The target is an acetyltransferase (GNAT) family protein from Gammaproteobacteria.

Target sequence: MNIEYRFIDVETDYETCYEFRKDAYFCSFATYQGFETFIEGYKERLLERIHHPDWFYFHLWYGGRIIGQLEFRCFSTLKKTGYLHLIYLAAEYRGMGLAGELERFIAGRLMEKGCQYCLLSVSRSNQRTLIHYAKFGWHYDSPNPKHDTTDFYLRVLSE

Starting antibody Fv, with heavy (HC) and light (LC) chains each numbered sequentially: VH: QVQLQQSGAELVKPGASVKLSCKASGYTLPTFFMHWVKQRPGQGLEWIGEILPINGFTNYNQIFEGKATLTVDKSSTTAYLQLSSLTSEDSAVYYCARSLGFTGPFDYWGQGTSVTVSS VL: DIVMTQSPSSLTVTAGEKVTMTCKSSQSLLDEDLDDMLATWYQQIPGQPPKLLIYWASKKASGVPDRFTGSGSGTDFTLTISSVQAEDLAVYYCQNTFNDPLTFGVGTKLELK

Co-folded model of the target and the binder:
């Protein structure tokens, strides 16, 4: 299965970005409550960041369709650390063995930029995602003091 | 109960080296940095550096490069600070402290180890 | 290196008074990925190790009395004790927990009259 990674075309494909974020939000929290606040300003942030060298916004393409979305940053203000903001596959493409390729793509791009670590925040209740992260070398780090239902996980990228 | 138990006081001669220990208990580590902090008598706190036990990765305050060496023994959950070429400027209390996660504060501190370099 | 400048160097107050002390960093401590300020406050009672009070500028550590409050943004951070108690006599340190080296301020000493 050949996946093409393309930078997001915000002007053309923002509605897809919005719907993917909405579904990801529900997968994480089992509710849409609070999503309007969560998504506030998202298009403006995409437009601002899409050409910045430290930000990575990708759509995954297969068979002329957008099937997933990646959002991550290298060279965060932390010690040679990336941050994974979104790793998303549309429901019909989950469980098809794509997860490992996506994890390698993210790690490869971050390491090319000099990152040694990556952080993410994930809901404690999202068991499927937690199992995925454990499988690909993510370790529990700490509670997220800003969002009391989520925890930080850390990956050492040289794995 | 998280505990950081440090080794006992040291009285050493100028030019010698000393190795201080900090034994961690009450938690399982892959991701908590261990930090070392120096405090001279009547003075403030100086961050020496940090070590990540999972891979032994270290970051040092540049003023301690060449002076301090951080190591860890994962099997005994013990972190070490070695100080070389001791002078009177190295007479201080040395604390170990763990951070709460990768970005977190130093939430648990050892009791401190006093090092006295006799002149 | 980030310099943490604390003010004042010492305070002498009457028990029950409100105390405010400040810490200024030489650059912003805002982490854009975490969307918060990575500044930390510690209390050190003479003869004891430092004790965590406040982290991420305003988050209270477990077991810290309600009279302690942290605030601030960017480069300017404040620790407030709403009604000073005898057990609050200590040196208070701020710390840059944003980027290496994880530098401390020189401290503010709190004394009672």
């Amino acid at each position: 299965m050949n996946i093409e990674y393309r930078f997001i075309d915000v002007e053309t494909d923002y509605e897809t970005c919005y719907e993917f974020r909405k579904d990801a939000y529900f997968c994480s929290f089992a509710t849409y409550q609070g999503f309007e606040t969560f998504i506030e300003g998202y298009k403006e942030r995409l437009l601002e960041r899409i050409h910045h060298p430290d930000w990575f916004y990708f759509h995954l393409w297969y068979g002329g369709r957008i099937i997933g979305q990646l959002e991550f940053r290298c060279f965060s203000t932390l010690k040679k650390t990336g941050y994974l903001h979104l790793i998303y596959l549309a429901a019909e493409y989950r469980g098809m063995g794509l997860a490992g390729e996506l994890e390698r793509f993210i790690a490869g791009r971050l390491m090319e930029k000099g990152c040694q670590y990556c952080l993410l925040s994930v809901s404690r209740s999202n068991q499927r995602t937690l199992i995925h992260y454990a499988k690909f070398g993510w370790h529990y780090d700490s509670p997220n003091p800003k969002h009391d239902t989520t925890d930080f996980y850390l990956r050492v990228l040289s794995e | 109960q998280v505990q950081l138990q440090q080794s006992g006081a040291e009285l050493v001669k100028p030019g010698a080296s000393v190795k201080l220990s900090c034994k961690a208990s009450g938690y399982t580590l892959p991701t908590f940095f261990m930090h070392w902090v120096k405090q001279r008598p009547g003075q403030g706190l100086e961050w020496i550096g940090e070590i990540l036990p999972i891979n032994g990765f270290t970051n040092y305050n540049q003023i301690f490069e060449g002076k301090a060496t951080l190591t860890v023994d994962k099997s005994s959950t013990t972190a070490y600070l070695q100080l070389s070429s001791l002078t009177s400027e190295d007479s201080a209390v040395y604390y170990c402290a763990r951070s709460l996660g990768f970005t977190g504060p130093f939430d648990y501190w050892g009791q401190g180890t006093s090092v006295t370099v006799s002149s | 290196d980030i310099v943490m400048t604390q003010s004042p160097s010492s305070l002498t107050v009457t028990a029950g008074e409100k105390v405010t002390m400040t810490c200024k960093s030489s650059q912003s401590l805002l982490d854009e990925d975490l969307d918060d300020m990575l500044a930390t406050w510690y209390q050190q009672i003479p003869g004891q190790p430092p004790k965590l009070l406040i982290y991420w500028a305003s988050k209270k550590a477990s077991g810290v009395p309600d009279r302690f409050t942290g605030s601030g943004s960017g480069t300017d951070f404040t620790l407030t004790i709403s009604s000073v108690q005898a057990e609050d006599l200590a040196v208070y340190y701020c710390q840059n927990t944003f980027n290496d080296p994880l530098t401390f301020g020189v401290g503010t000493k709190l004394e009672l009259k």

Every structure and outcome here is predicted, and none rests on a binding measurement.

## Mutant 1

The LC receives two edits, D to V at position 35 and D to Y at position 100, and the mutant comes out ahead of the starting design in the prediction. LC D35 and D100 form salt bridges with target K146 and K79, respectively. In their place, V35 rests against target P145 and Y100 lies along target K79. Nonpolar contact may be worth more here than charge pairing, although the pose also shifts and neither edit is isolated. This mutant becomes the template, the design on which further edits are made.

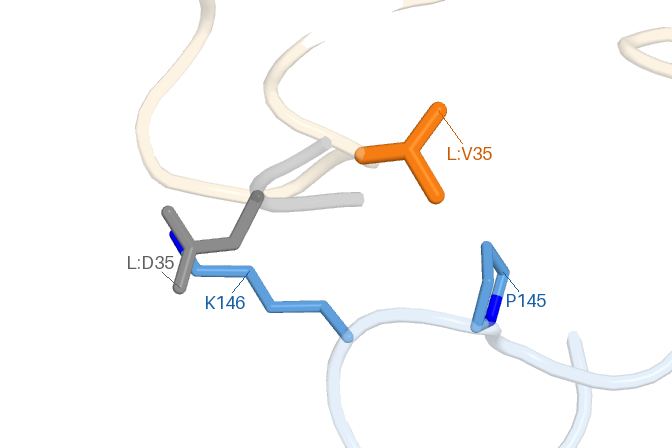
LC D to V at position 35 near target P145 and K146, with the old binder overlaid on the new pose (old side chain gray, new orange, target residues blue). These views use one predicted model apiece and draw its polar contacts as dashes; the text counts only contacts that most of the models share.

## Mutant 2

HC N to G at position 59 and G to S at position 101, with LC Y to Q at position 100, leave the prediction about level with the template. HC S101 settles against target D141, while HC G59 loses a marginal contact and LC Q100 only grazes target K79. Either each change matters little, or gains and losses cancel. The template is retained.

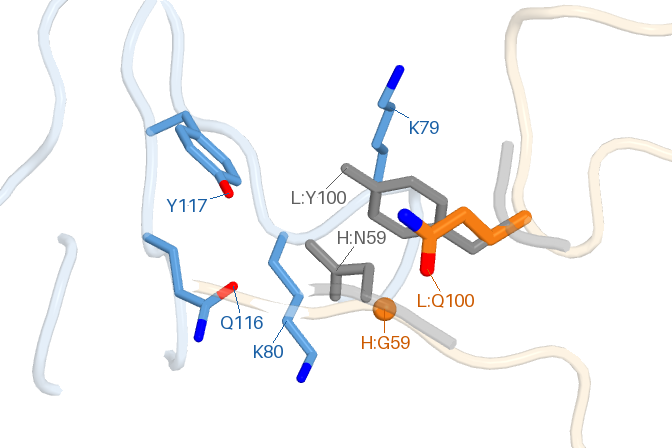
LC Y to Q at position 100 and HC N to G at position 59, with target K79, K80, Q116 and Y117.

## Mutant 3

Pairing HC F to S at position 102 with LC V to L at position 35 puts the mutant far behind in the prediction. In the template, HC F102 nestles among target K79, T81, Y117, L119 and L154. A small, polar serine would probably leave this largely nonpolar patch uncovered, but the mutant cannot be placed reliably on the target, so its contacts are unknown.

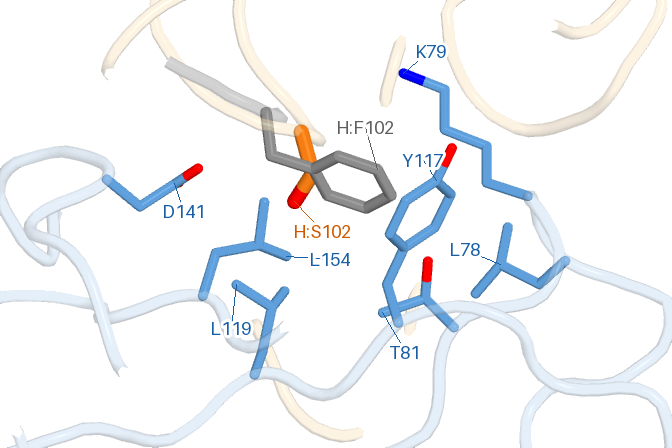
HC F to S at position 102, with target T81, Y117, L119 and L154.

## Mutant 4

This mutant combines HC F to I at position 102 with LC V to D at position 35 and Y to T at position 100. It falls far behind in the prediction. HC I102 keeps most of the phenylalanine's contacts, but both it and LC T100 lose hold of target K79. LC D35 regains its salt bridge to target K146, evidently without compensating. The loss cannot be assigned to any single edit.

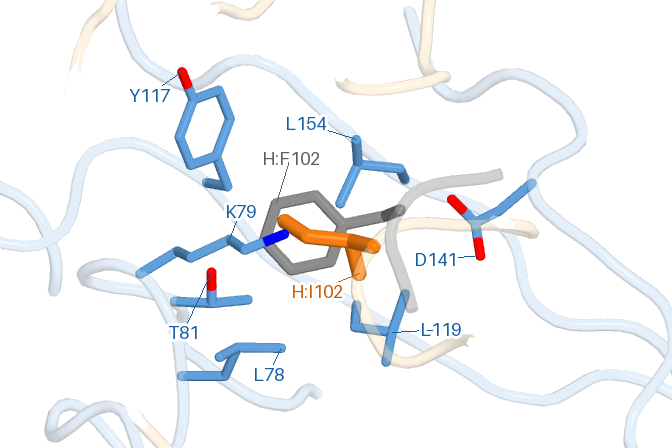
HC F to I at position 102, with target K79, Y117, L119 and L154.

## Mutant 5

With HC I to L at position 54, HC T to I at position 103 and LC L to V at position 34, the mutant comes out ahead in the prediction. HC T103 has no lasting partner, whereas I103 reaches the ring of target F152. HC L54 stays against target H139, and LC V34 keeps target F75 while exchanging L119 and F152 for Y83. The new hydrophobic contact from CDR-H3 is a plausible contributor, and all three edits enter the template.

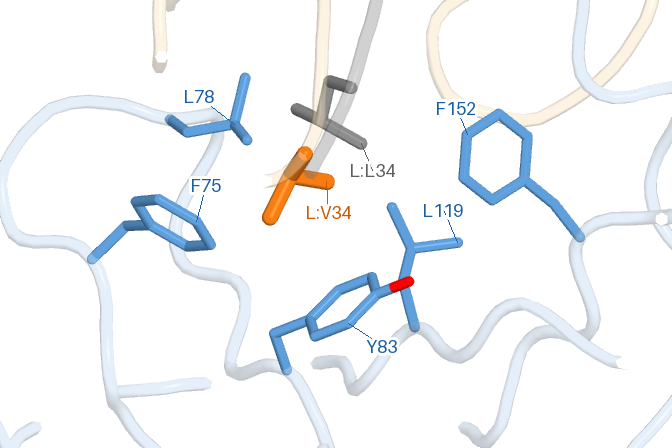
LC L to V at position 34, with target F75, Y83, L119 and F152.

## Mutant 6

Made alone, HC F to I at position 102 moves the design ahead in the prediction. Isoleucine preserves the ring's contacts and the backbone hydrogen bonds to target K79 and D141, and adds target L78. HC P30 and T31 also meet target H139, although HC E50 loses its salt bridge to target K79.

The patch therefore seems to need hydrophobic bulk without requiring an aromatic ring. The setback in mutant 4 probably reflects its companion edits or its different template. HC I102 is carried forward.

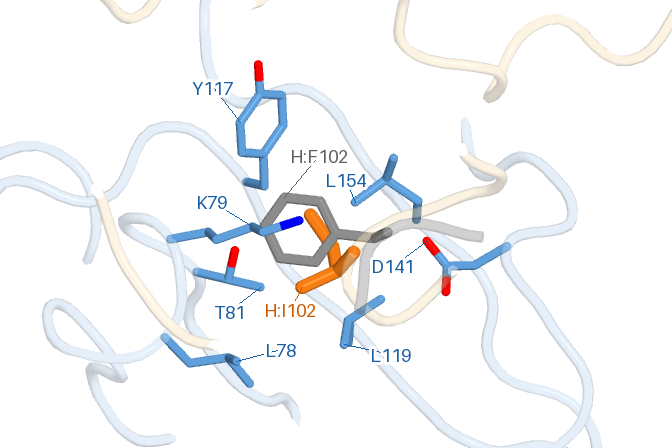
HC F to I at position 102, with target L78, K79, Y117, L119 and D141.

## Mutant 7

The edits are HC L to G at position 29, HC L to W at position 100 and LC V to S at position 34, and together they come out behind in the prediction. HC G29 has no side chain to lean on target Y140, and HC W100 shifts from target D141 to S142. LC S34 touches target F75 and Y83 but gives up L78, L119 and F152. Reduced hydrophobic coverage is the likely cost.

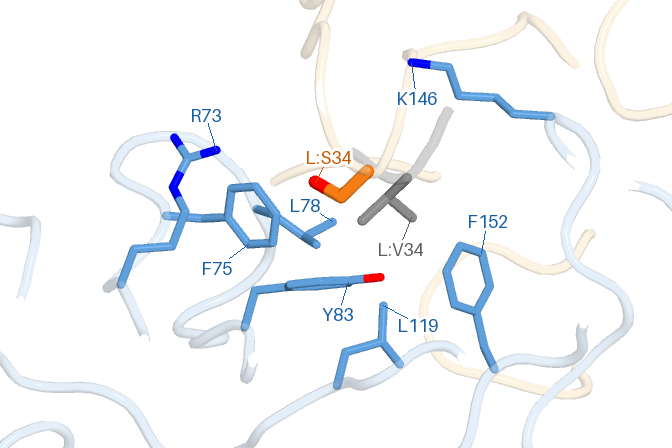
LC V to S at position 34, with target F75, L78, Y83, L119 and F152.

## Mutant 8

HC N to W at position 59 joins LC D to W at position 33 and F to I at position 98. The prediction places this mutant far behind. LC D33 makes a salt bridge with target R73 and a hydrogen bond with H85, and tryptophan keeps neither. HC W59 touches target K80 but forfeits the hydrogen bonds to K80 and Q116, while LC I98 merely brushes target T77 and L78. Each edit removes something, so all may contribute.

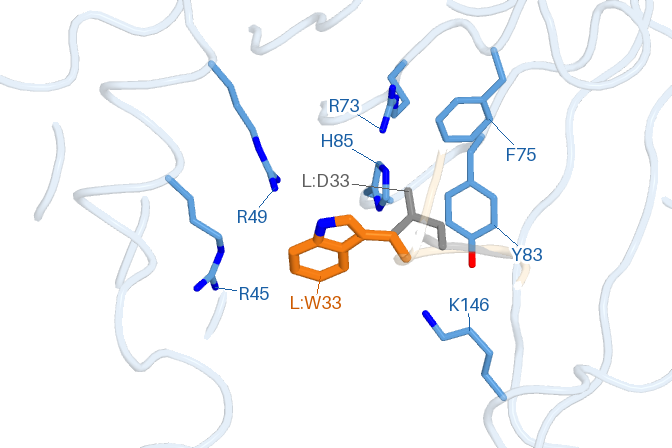
LC D to W at position 33, with target R49, R73, Y83, H85 and K146.

## Mutant 9

A single edit, LC L to R at position 102, comes out behind in the prediction. The leucine sits against target K79, whereas arginine finds no stable partner, and HC I102 also loses its hold on that lysine. A positive charge beside target K79 is probably repelled, disturbing the neighboring contacts.

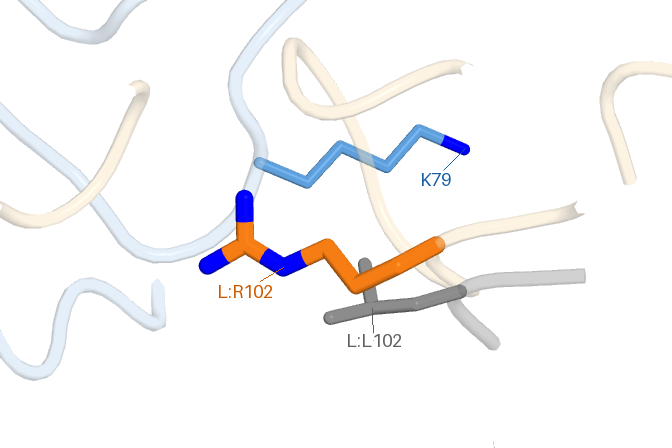
LC L to R at position 102, with target K79.

## Mutant 10

HC L to G at position 54, with LC N to I at position 99 and L to I at position 102, leaves the design behind in the prediction. LC I99 still touches target T77, but its side chain cannot reproduce asparagine's hydrogen bonds to the backbone of target T77 and K79. HC G54 abandons target H139, and LC I102 scarcely reaches target K79. Any of these losses could matter.

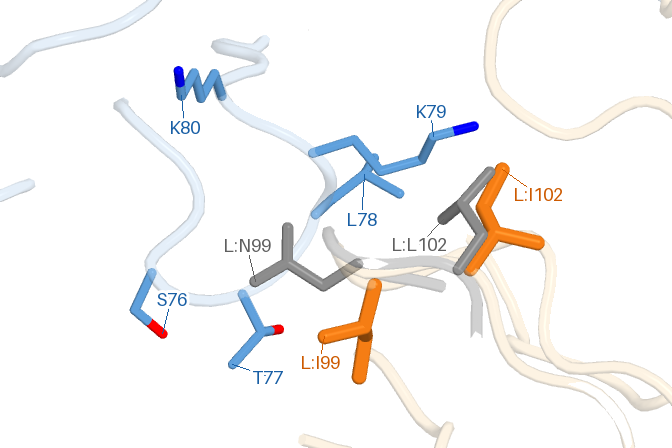
LC N to I at position 99 and L to I at position 102, with target T77, L78 and K79.

## Mutant 11

On its own, LC D to S at position 33 falls behind the template in the prediction. Serine offers target R73 a hydrogen bond in place of the salt bridge and no longer engages target Y83 or H85. Read with mutant 8, this suggests that the site favors aspartate's charge and shape, and that polarity alone is insufficient.

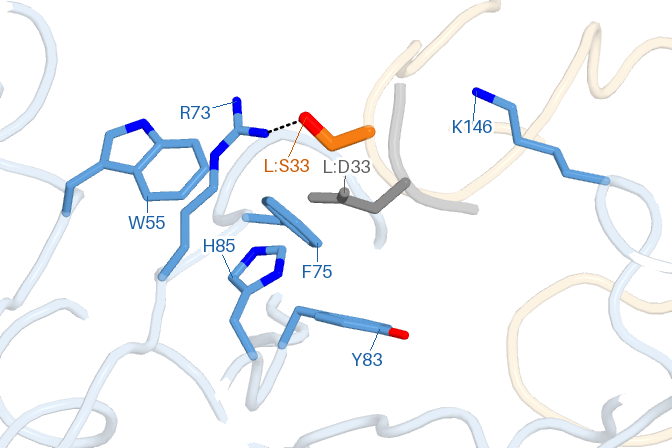
LC D to S at position 33, with target R73, Y83 and H85.

## Mutant 12

When HC I to V at position 103 accompanies LC Y to L at position 100, the mutant ends up behind in the prediction. Valine, one carbon smaller, loses target P145 and F152. LC L100 keeps target K79 and gains a backbone hydrogen bond to T77, but loses K80. Since mutant 2 tolerates removal of this tyrosine, suspicion falls on the valine, though neither edit is tested alone.

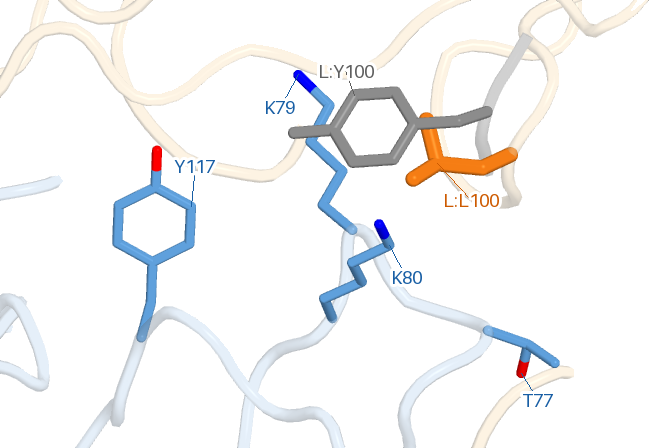
LC Y to L at position 100, with target T77, K79 and K80.

## Mutant 13

Three HC edits, F to L at position 33, L to N at position 54 and F to W at position 57, send the mutant far behind in the prediction. Both phenylalanines originally press against target Y117. HC L33 hardly reaches it, and W57 retains only target Q116 and V156. HC N54 also lets go of target H139. The combination appears to loosen the fit across the target's strands.

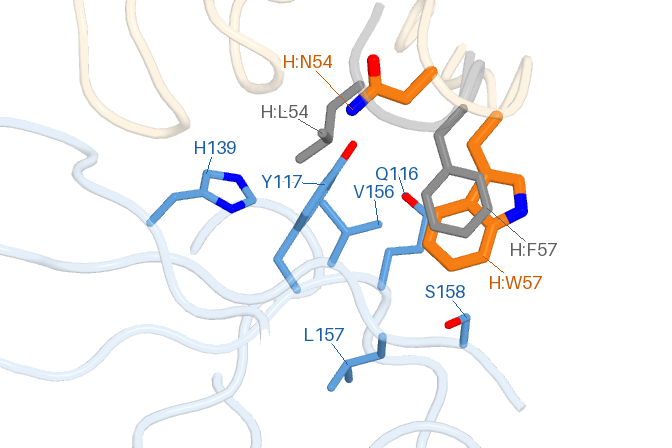
HC F to W at position 57 and L to N at position 54, with target Q116, Y117, H139 and V156.

## Mutant 14

The HC takes T to A at position 58 and G to Y at position 101, and the result comes out far behind in the prediction. HC T58 has only a faint contact with target Q116 to lose. HC Y101 gains contact with target D141 and S142, but HC P30 and T31 lose interactions with target H139, Y140 and L154. Because serine is tolerated at HC position 101 in mutant 2, tyrosine's bulk may be the problem, perhaps by displacing CDR-H1.

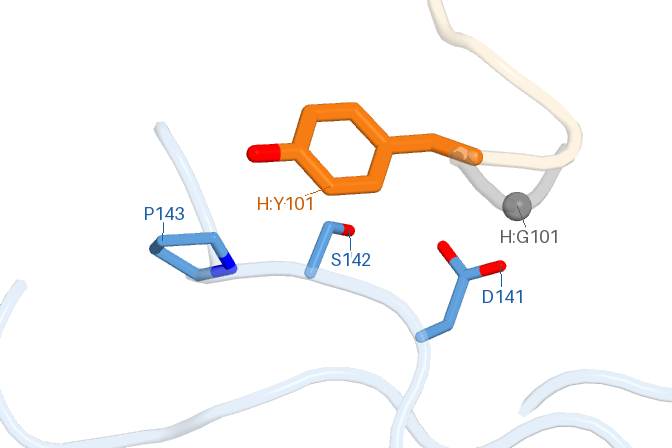
HC G to Y at position 101, with target D141, S142 and P143.

## What the target favors

Mutant 6 is the best design overall and comes out far ahead of the start in the prediction. It carries HC L54, I102 and I103, with LC V34, V35 and Y100.

Final sequence: VH: QVQLQQSGAELVKPGASVKLSCKASGYTLPTFFMHWVKQRPGQGLEWIGEILPLNGFTNYNQIFEGKATLTVDKSSTTAYLQLSSLTSEDSAVYYCARSLGIIGPFDYWGQGTSVTVSS VL: DIVMTQSPSSLTVTAGEKVTMTCKSSQSLLDEDVVDMLATWYQQIPGQPPKLLIYWASKKASGVPDRFTGSGSGTDFTLTISSVQAEDLAVYYCQNTFNYPLTFGVGTKLELK

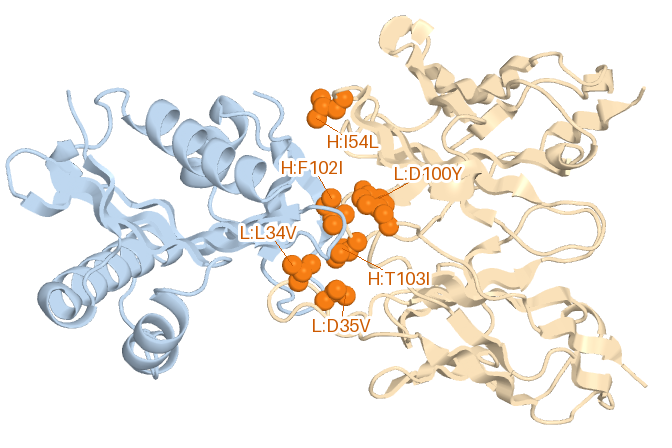
The final complex, with the target pale blue, the binder pale orange and side chains that differ from the start as orange spheres.

The predictions favor a hydrophobic center built from branched side chains. HC I102 covers target L78, Y117, L119 and L154, HC I103 and LC V34 meet target F152, and LC V35 rests on target P145. Alongside, the favored design keeps HC F33 and F57 against target Y117, and an aliphatic residue at HC position 54 against target H139.

Polar residues are favored where they have specific partners. The clearest case is LC D33, facing target R73 and H85. The hydrogen bonds from LC N99 to the target backbone at T77 and K79, and from HC N59 to target K80 and Q116, also seem worth keeping, though that evidence comes from combined edits and one mutant tolerates glycine at HC position 59.

The predictions disfavor arginine at LC position 102, beside target K79, and loss of the aspartate at LC position 33. Less directly, they argue against small or polar replacements in the hydrophobic center and against a bulky residue at HC position 101.